Q: What surface does the nanobody cover on its target, the beta-barrel protein YwiB from Bacillaceae?

Target sequence: MNETNGIPVRLRQVAVIRDGAHEETIALELDGIYYIKGETMYLRFAEENELGRVNNVVKIAPDEVTVLRSGAVEMRQTFRCQQEMPGHYKTMFGRWSLATKTDVIEFRYDERRKQGQLFLSYELMLEHERSGRRTLTLTFKGV

Starting nanobody: QVQLQESGGGLVQAGGSLRLSCAASGNIFRFSINGWYRQAPGKEREFVAAILPKGRTYYADSVKGRFTISRDNAKNTVYLQMNSLKPEDTAVYYCASLLGRYWGQGTQVTVSS

The two are predicted to dock like this:
Amino acid sequence: MNETNGIPVRLRQVAVIRDGAHEETIALELDGIYYIKGETMYLRFAEENELGRVNNVVKIAPDEVTVLRSGAVEMRQTFRCQQEMPGHYKTMFGRWSLATKTDVIEFRYDERRKQGQLFLSYELMLEHERSGRRTLTLTFKGV
Amino acid sequence: QVQLQESGGGLVQAGGSLRLSCAASGNIFRFSINGWYRQAPGKEREFVAAILPKGRTYYADSVKGRFTISRDNAKNTVYLQMNSLKPEDTAVYYCASLLGRYWGQGTQVTVSS
Repeated sequence: MNETNGIPVRLRQVAVIRDGAHEETIALELDGIYYIKGETMYLRFAEENELGRVNNVVKIAPDEVTVLRSGAVEMRQTFRCQQEMPGHYKTMFGRWSLATKTDVIEFRYDERRKQGQLFLSYELMLEHERSGRRTLTLTFKGV
Repeated sequence: QVQLQESGGGLVQAGGSLRLSCAASGNIFRFSINGWYRQAPGKEREFVAAILPKGRTYYADSVKGRFTISRDNAKNTVYLQMNSLKPEDTAVYYCASLLGRYWGQGTQVTVSS
């Protein structure tokens, strides 16, 4: 199924987290697969950490982006502009409530060049507390 | 990119105290849930304590009243004060941040009777 629709890609994920004058940038490069199913676009990739393998699915629908993680971590984050969306984060060690208040969702894909970019700007809530302003830029290119 | 480094482990007699430190190479502790976990030989890694961005804390039942988690944002450091230590507290202690995205390499705590 994924082999018939998937394009191998190289991904770069850049997260910027801000709280007043303090800022942190986190960048990752990973291999993944991009595919389309109906009107929804998907990126799949895996991470390895000390807890084990974590599989990621980023679902990009016209009005909504969802980030799902499974394996060593179980997580759901949903993004819709101007709405606070509930989510969760779970490991074998505990469960935490998440929420997102999203200001910007932008997605572009150049089918001819097999290149795309997702940009999210949002506030993250952890256990109902603000944890800072975040932007996430995810770029990918067919390989 | 972000590195976590634990320190402060060692050998201590039962009833004693140790203070663990976890330093981060970046300014990440103020933005996330940060925690301490431990793994005894032959056992699964288990939760010990967590601190949220605004300072709320959580503890495993087995350490409540004996352990205190704290954070110094100016030093990018999270601490675990361990008092009234018991032999069953013997384990490798790990620091984690960003909900388990980053882990340190661990520091050994051995509590002798």

A: Mostly strands, with adjoining loops. Target D19, E24, E47, E127 and E129 make the surface acidic, though it also holds R69 and a hydrophobic group: Y89, F93, W96 and L126. Numbering is sequential along each chain, not by an antibody scheme. All structures and binding effects here are computed, not measured.

Q: With this nanobody as the template, what does the variant I33Y+L98D do?

A: It gives a large predicted loss. In the template, I33 in CDR1 rests against target W96 and L126, while binder L98 in CDR3 grazes target I26 and Y89. The variant cannot be placed reliably, so its contacts are unknown and neither replacement can be singled out.

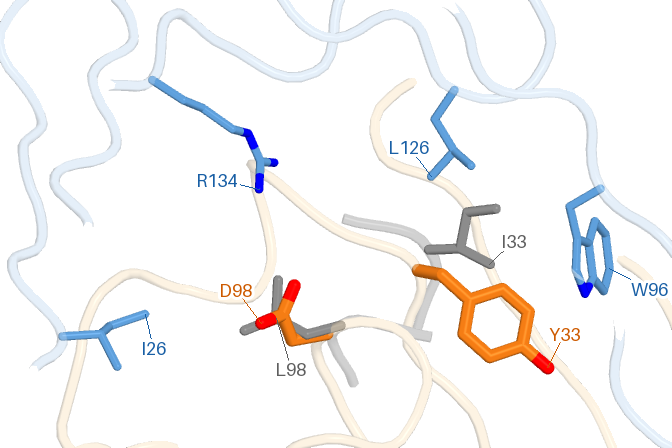
I33Y+L98D near target I26, W96, L126 and R134, with old side chains gray, new ones orange and target residues blue. Dashes in these pictures mark polar contacts in a single prediction; the description keeps to bonds found in a majority of the models.

Q: And I33L?

A: It is predicted to be neutral. Leucine keeps the contact with target W96, although both it and binder P53 lose target L126. An aliphatic side chain of the same size seems an adequate substitute. The template keeps I33.

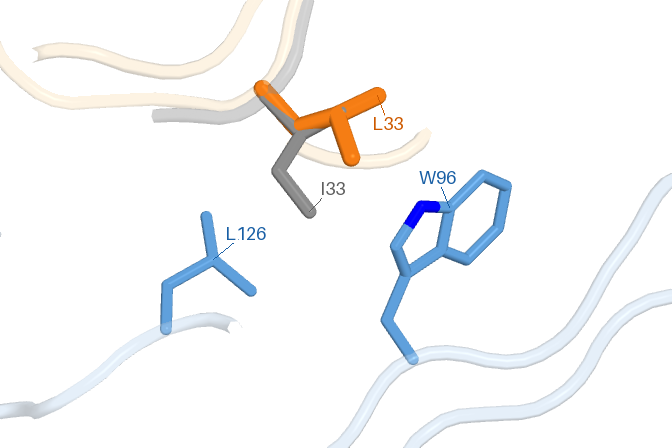
I33L beside target W96 and L126.

Q: What about L99H+R101E, in CDR3?

A: No change is predicted, so the template stays. L99 lies against target Y89 and makes a backbone hydrogen bond to it, whereas H99 contacts target I17 and I26. R101 pairs with target E47 but sits near the like-charged R69. E101 reverses that arrangement and adds hydrogen bonds to target N49 and Y89. The effects could both be small, or could cancel.

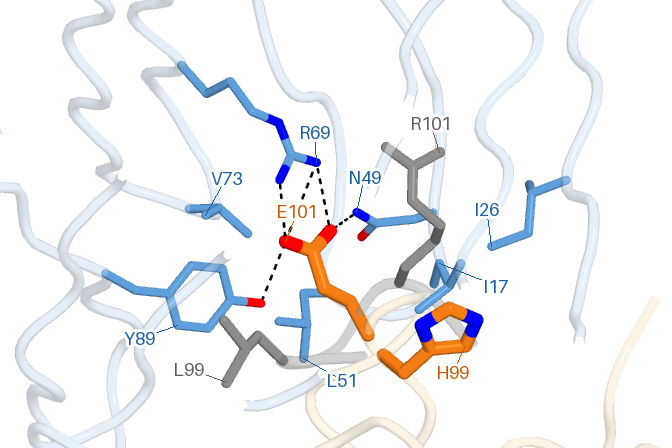
L99H+R101E among target I17, I26, N49, R69 and Y89.

Q: How does G26N+L52Y fare?

A: The pair is predicted to be deleterious. N26 in CDR1 hydrogen-bonds to target E24, which glycine only brushes. In CDR2, Y52 keeps leucine's contact with target E127 but drops E129, and binder I28, A50 and P53 each lose packing. The larger ring may unsettle its neighbours, but either replacement could be responsible.

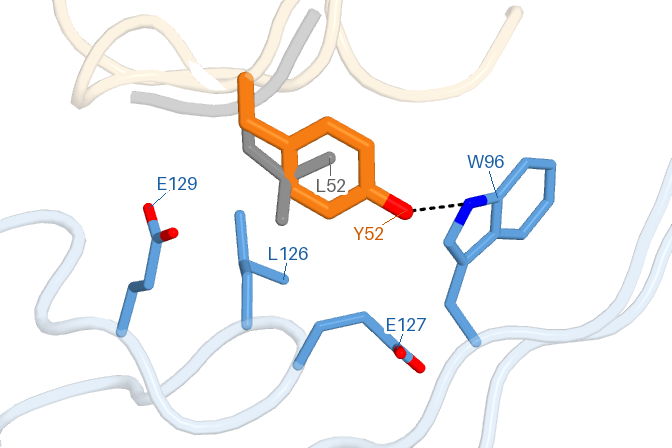
L52Y near target W96, L126, E127 and E129.

Q: What happens with R56P, in CDR2?

A: A predicted loss, which the contacts do not explain: both side chains only skim target E129. Proline may constrain the loop, and it removes a positive charge near an acidic patch.

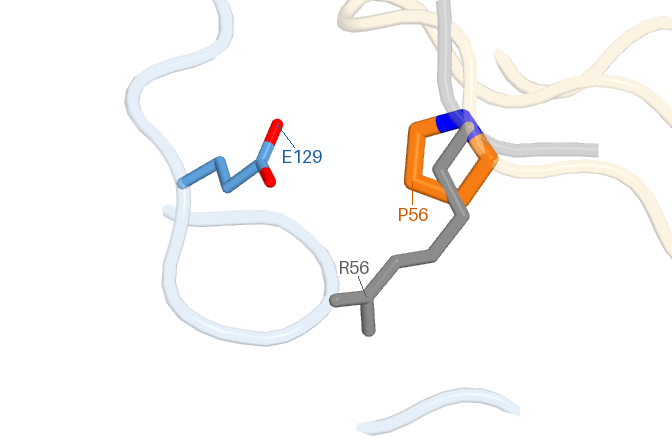
R56P beside target E129.

Q: And Y102F, in CDR3?

A: It is predicted to be neutral and is not kept. Tyrosine leans on target I26, while phenylalanine finds no lasting partner. That contact, like the hydroxyl, appears dispensable.

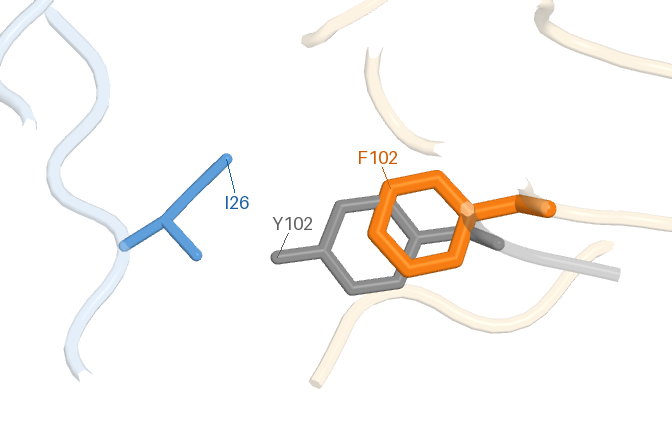
Y102F beside target I26.

Q: What does G26K do?

A: It brings a predicted gain and becomes the template. Where glycine hardly reaches the target, lysine lies along E24 and hydrogen-bonds to the backbone of T25, although binder I28 loses its own contact with E24. A long, positive side chain plausibly suits this acidic strand.

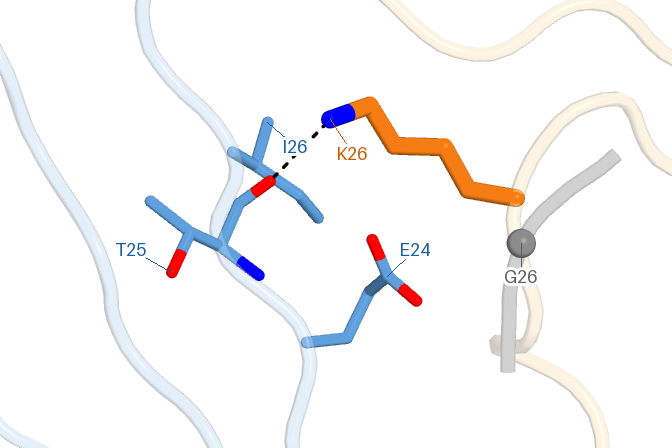
G26K next to target E24, T25 and I26.

Q: How about I33P?

A: This replacement is predicted to be deleterious. Proline keeps isoleucine's contact with target L126 but no longer reaches W96. Losing the tryptophan, or constraining the CDR1 backbone, may account for it.

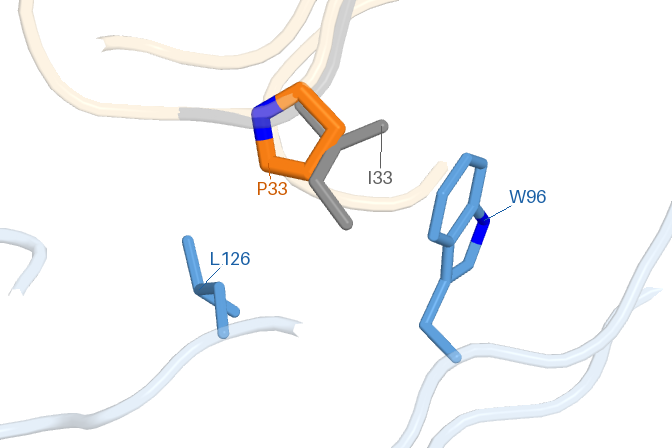
I33P beside target W96 and L126.

Q: And I33V+R56K?

A: Together they give a predicted loss. Valine still touches target W96 and L126. In this template, R56 forms a salt bridge with target E129 and a hydrogen bond to the backbone of E127, and lysine holds neither. That suggests charge alone is insufficient at 56, though the smaller valine may also contribute.

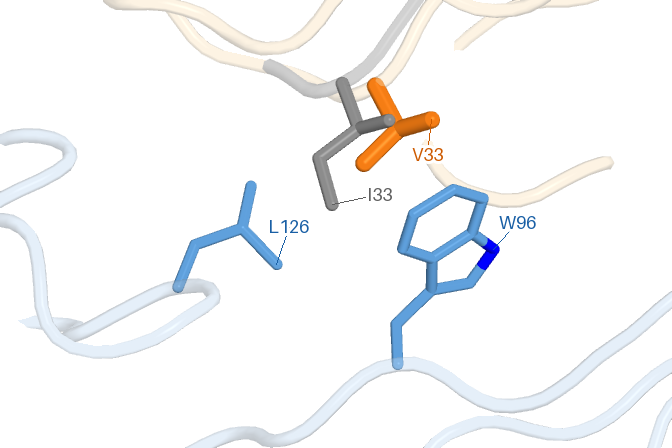
I33V beside target W96 and L126.

Q: What does R101E do by itself?

A: It is predicted to be beneficial and joins G26K in the template. Glutamate gives up arginine's salt bridge with target E47, now a like-charged neighbour, but pairs with R69, hydrogen-bonds to Y89 and nestles against N49 and V73. Binder L98 also takes over the backbone hydrogen bond to Y89 from L99. Matching R69 seems to matter more than matching E47. L99H may have masked this benefit earlier, though the template differed then.

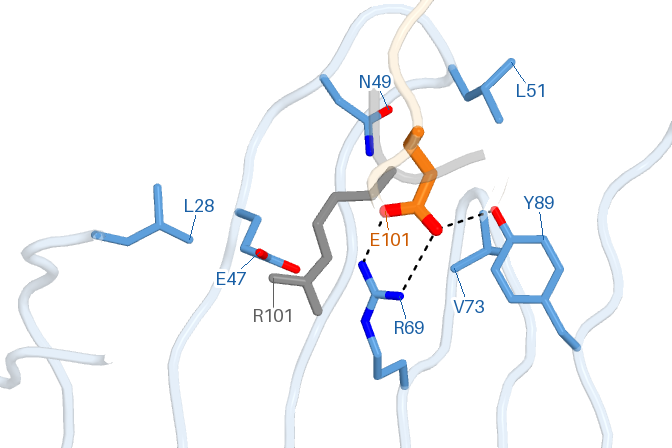
R101E among target E47, N49, R69, V73 and Y89.

Q: What about F31L+L99F?

A: The result is a predicted loss. F31 in CDR1 spreads across target I17, R18, D19, H22, E23 and E24, of which leucine keeps only I17 and D19. F99 retains the contacts with target Y89 and L126 and adds target L98. Binder K26 also loses its hold on E24. The shrunken footprint at 31 is a plausible cause, but neither replacement appears alone.

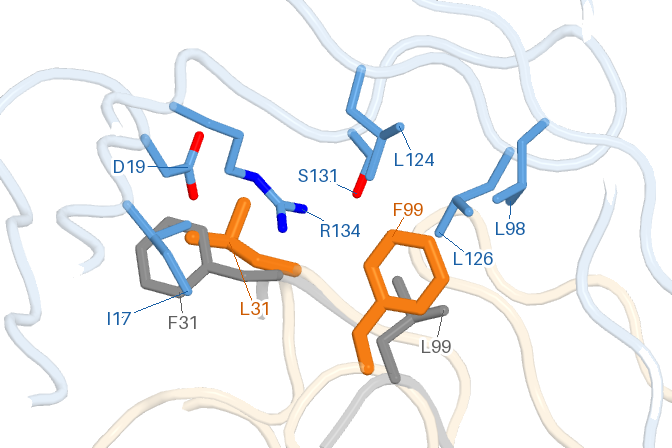
F31L+L99F near target I17, D19, L98, L126 and R134.

Q: And the reversion K26G?

A: It is predicted to be deleterious. Glycine forfeits the packing and salt bridge that lysine makes with target E24 in this template, along with the hydrogen bond to the T25 backbone. Binder I28 regains E24, apparently without making up the difference. K26 stays.

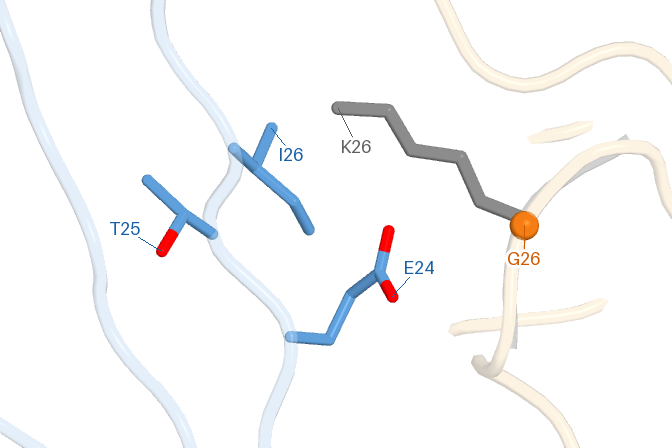
K26G next to target E24, T25 and I26.

Q: What does I33Y do alone?

A: It causes a large predicted loss. Tyrosine touches target W96 but not L126, while binder A50 loses W96 and binder Y58 loses its hydrogen bond to target E127. Since leucine also gives up L126 at no predicted cost, the likelier problem is a bulky ring crowding the site. This could account for I33Y+L98D too, leaving the effect of L98D unknown.

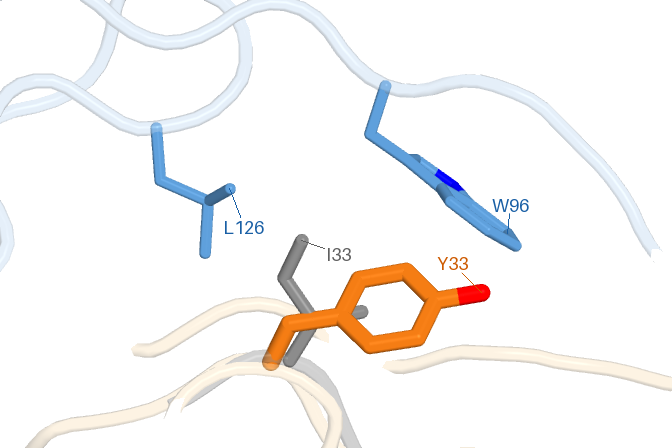
I33Y beside target W96 and L126.

Q: How does the binder's L98F fare?

A: No change is predicted, and leucine stays. Phenylalanine keeps touching target Y89 and reaches L51, V73, T91, M92 and F93, but gives up W96 and the backbone hydrogen bond to Y89. Binder R45, A50 and R56 lose some packing too, so the gains may simply be offset.

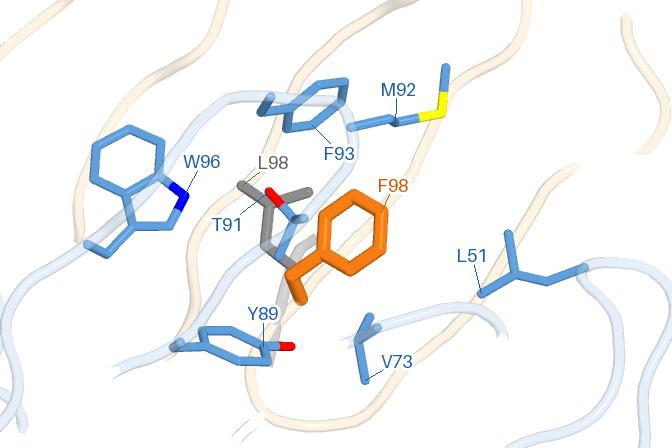
L98F among target L51, V73, Y89, M92, F93 and W96.

Q: And S32D+Y58F?

A: This variant shows a predicted gain and becomes the template. In CDR1, aspartate grazes target L126 just as serine does. In CDR2, F58 stays against target W96 but lacks tyrosine's hydrogen bond to E127. Binder E101 gains a hydrogen bond to target N49, while other contacts disappear. These shifts do not clearly explain the result, and neither replacement can take the credit alone.

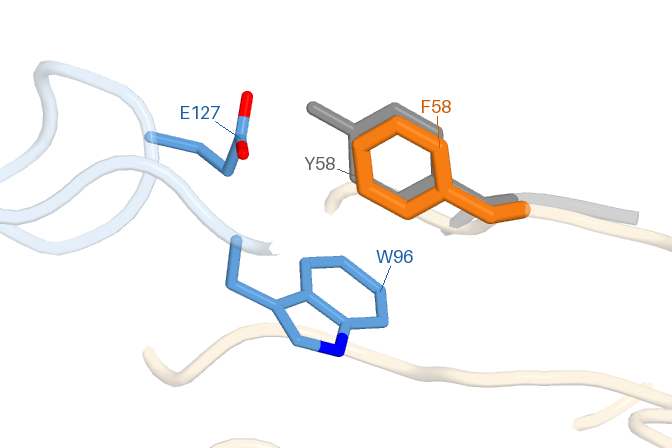
Y58F beside target W96 and E127.

Q: Which design is best overall?

A: The one carrying G26K+S32D+Y58F+R101E, with a large predicted gain over the start and a confidently modelled interface.

Final nanobody: QVQLQESGGGLVQAGGSLRLSCAASKNIFRFDINGWYRQAPGKEREFVAAILPKGRTFYADSVKGRFTISRDNAKNTVYLQMNSLKPEDTAVYYCASLLGEYWGQGTQVTVSS

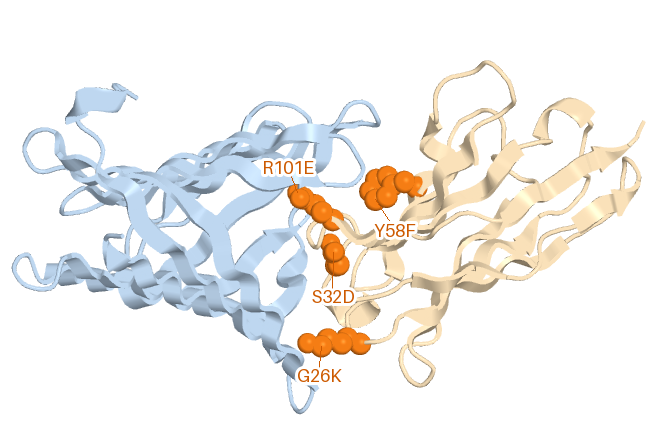
The final complex, with the target pale blue, the binder pale orange and side chains that differ from the start as orange spheres.

Q: What does this target want from a binder?

A: The predictions favor charges matched to local partners: lysine at binder 26 by target E24, glutamate at 101 by target R69 and Y89, and arginine at 56 by target E127 and E129.

They also favor a medium-sized aliphatic side chain, isoleucine or leucine, at binder 33 against target W96. The best design has aromatic F31 across target I17 and H22, F58 on W96, and hydrophobic binder L98 and L99 around Y89. Its framework residues Y37, R45 and W103 cover target F93, though no variant probes them. D32 and F58 are supported only as a pair, while binder 98 and 102 tolerate phenylalanine.

The predictions argue against tyrosine at 33 above all, and also against proline at 33 or 56 and glycine at 26. G26N+L52Y, I33V+R56K and F31L+L99F are disfavored as pairs, with the responsible replacement unresolved in each.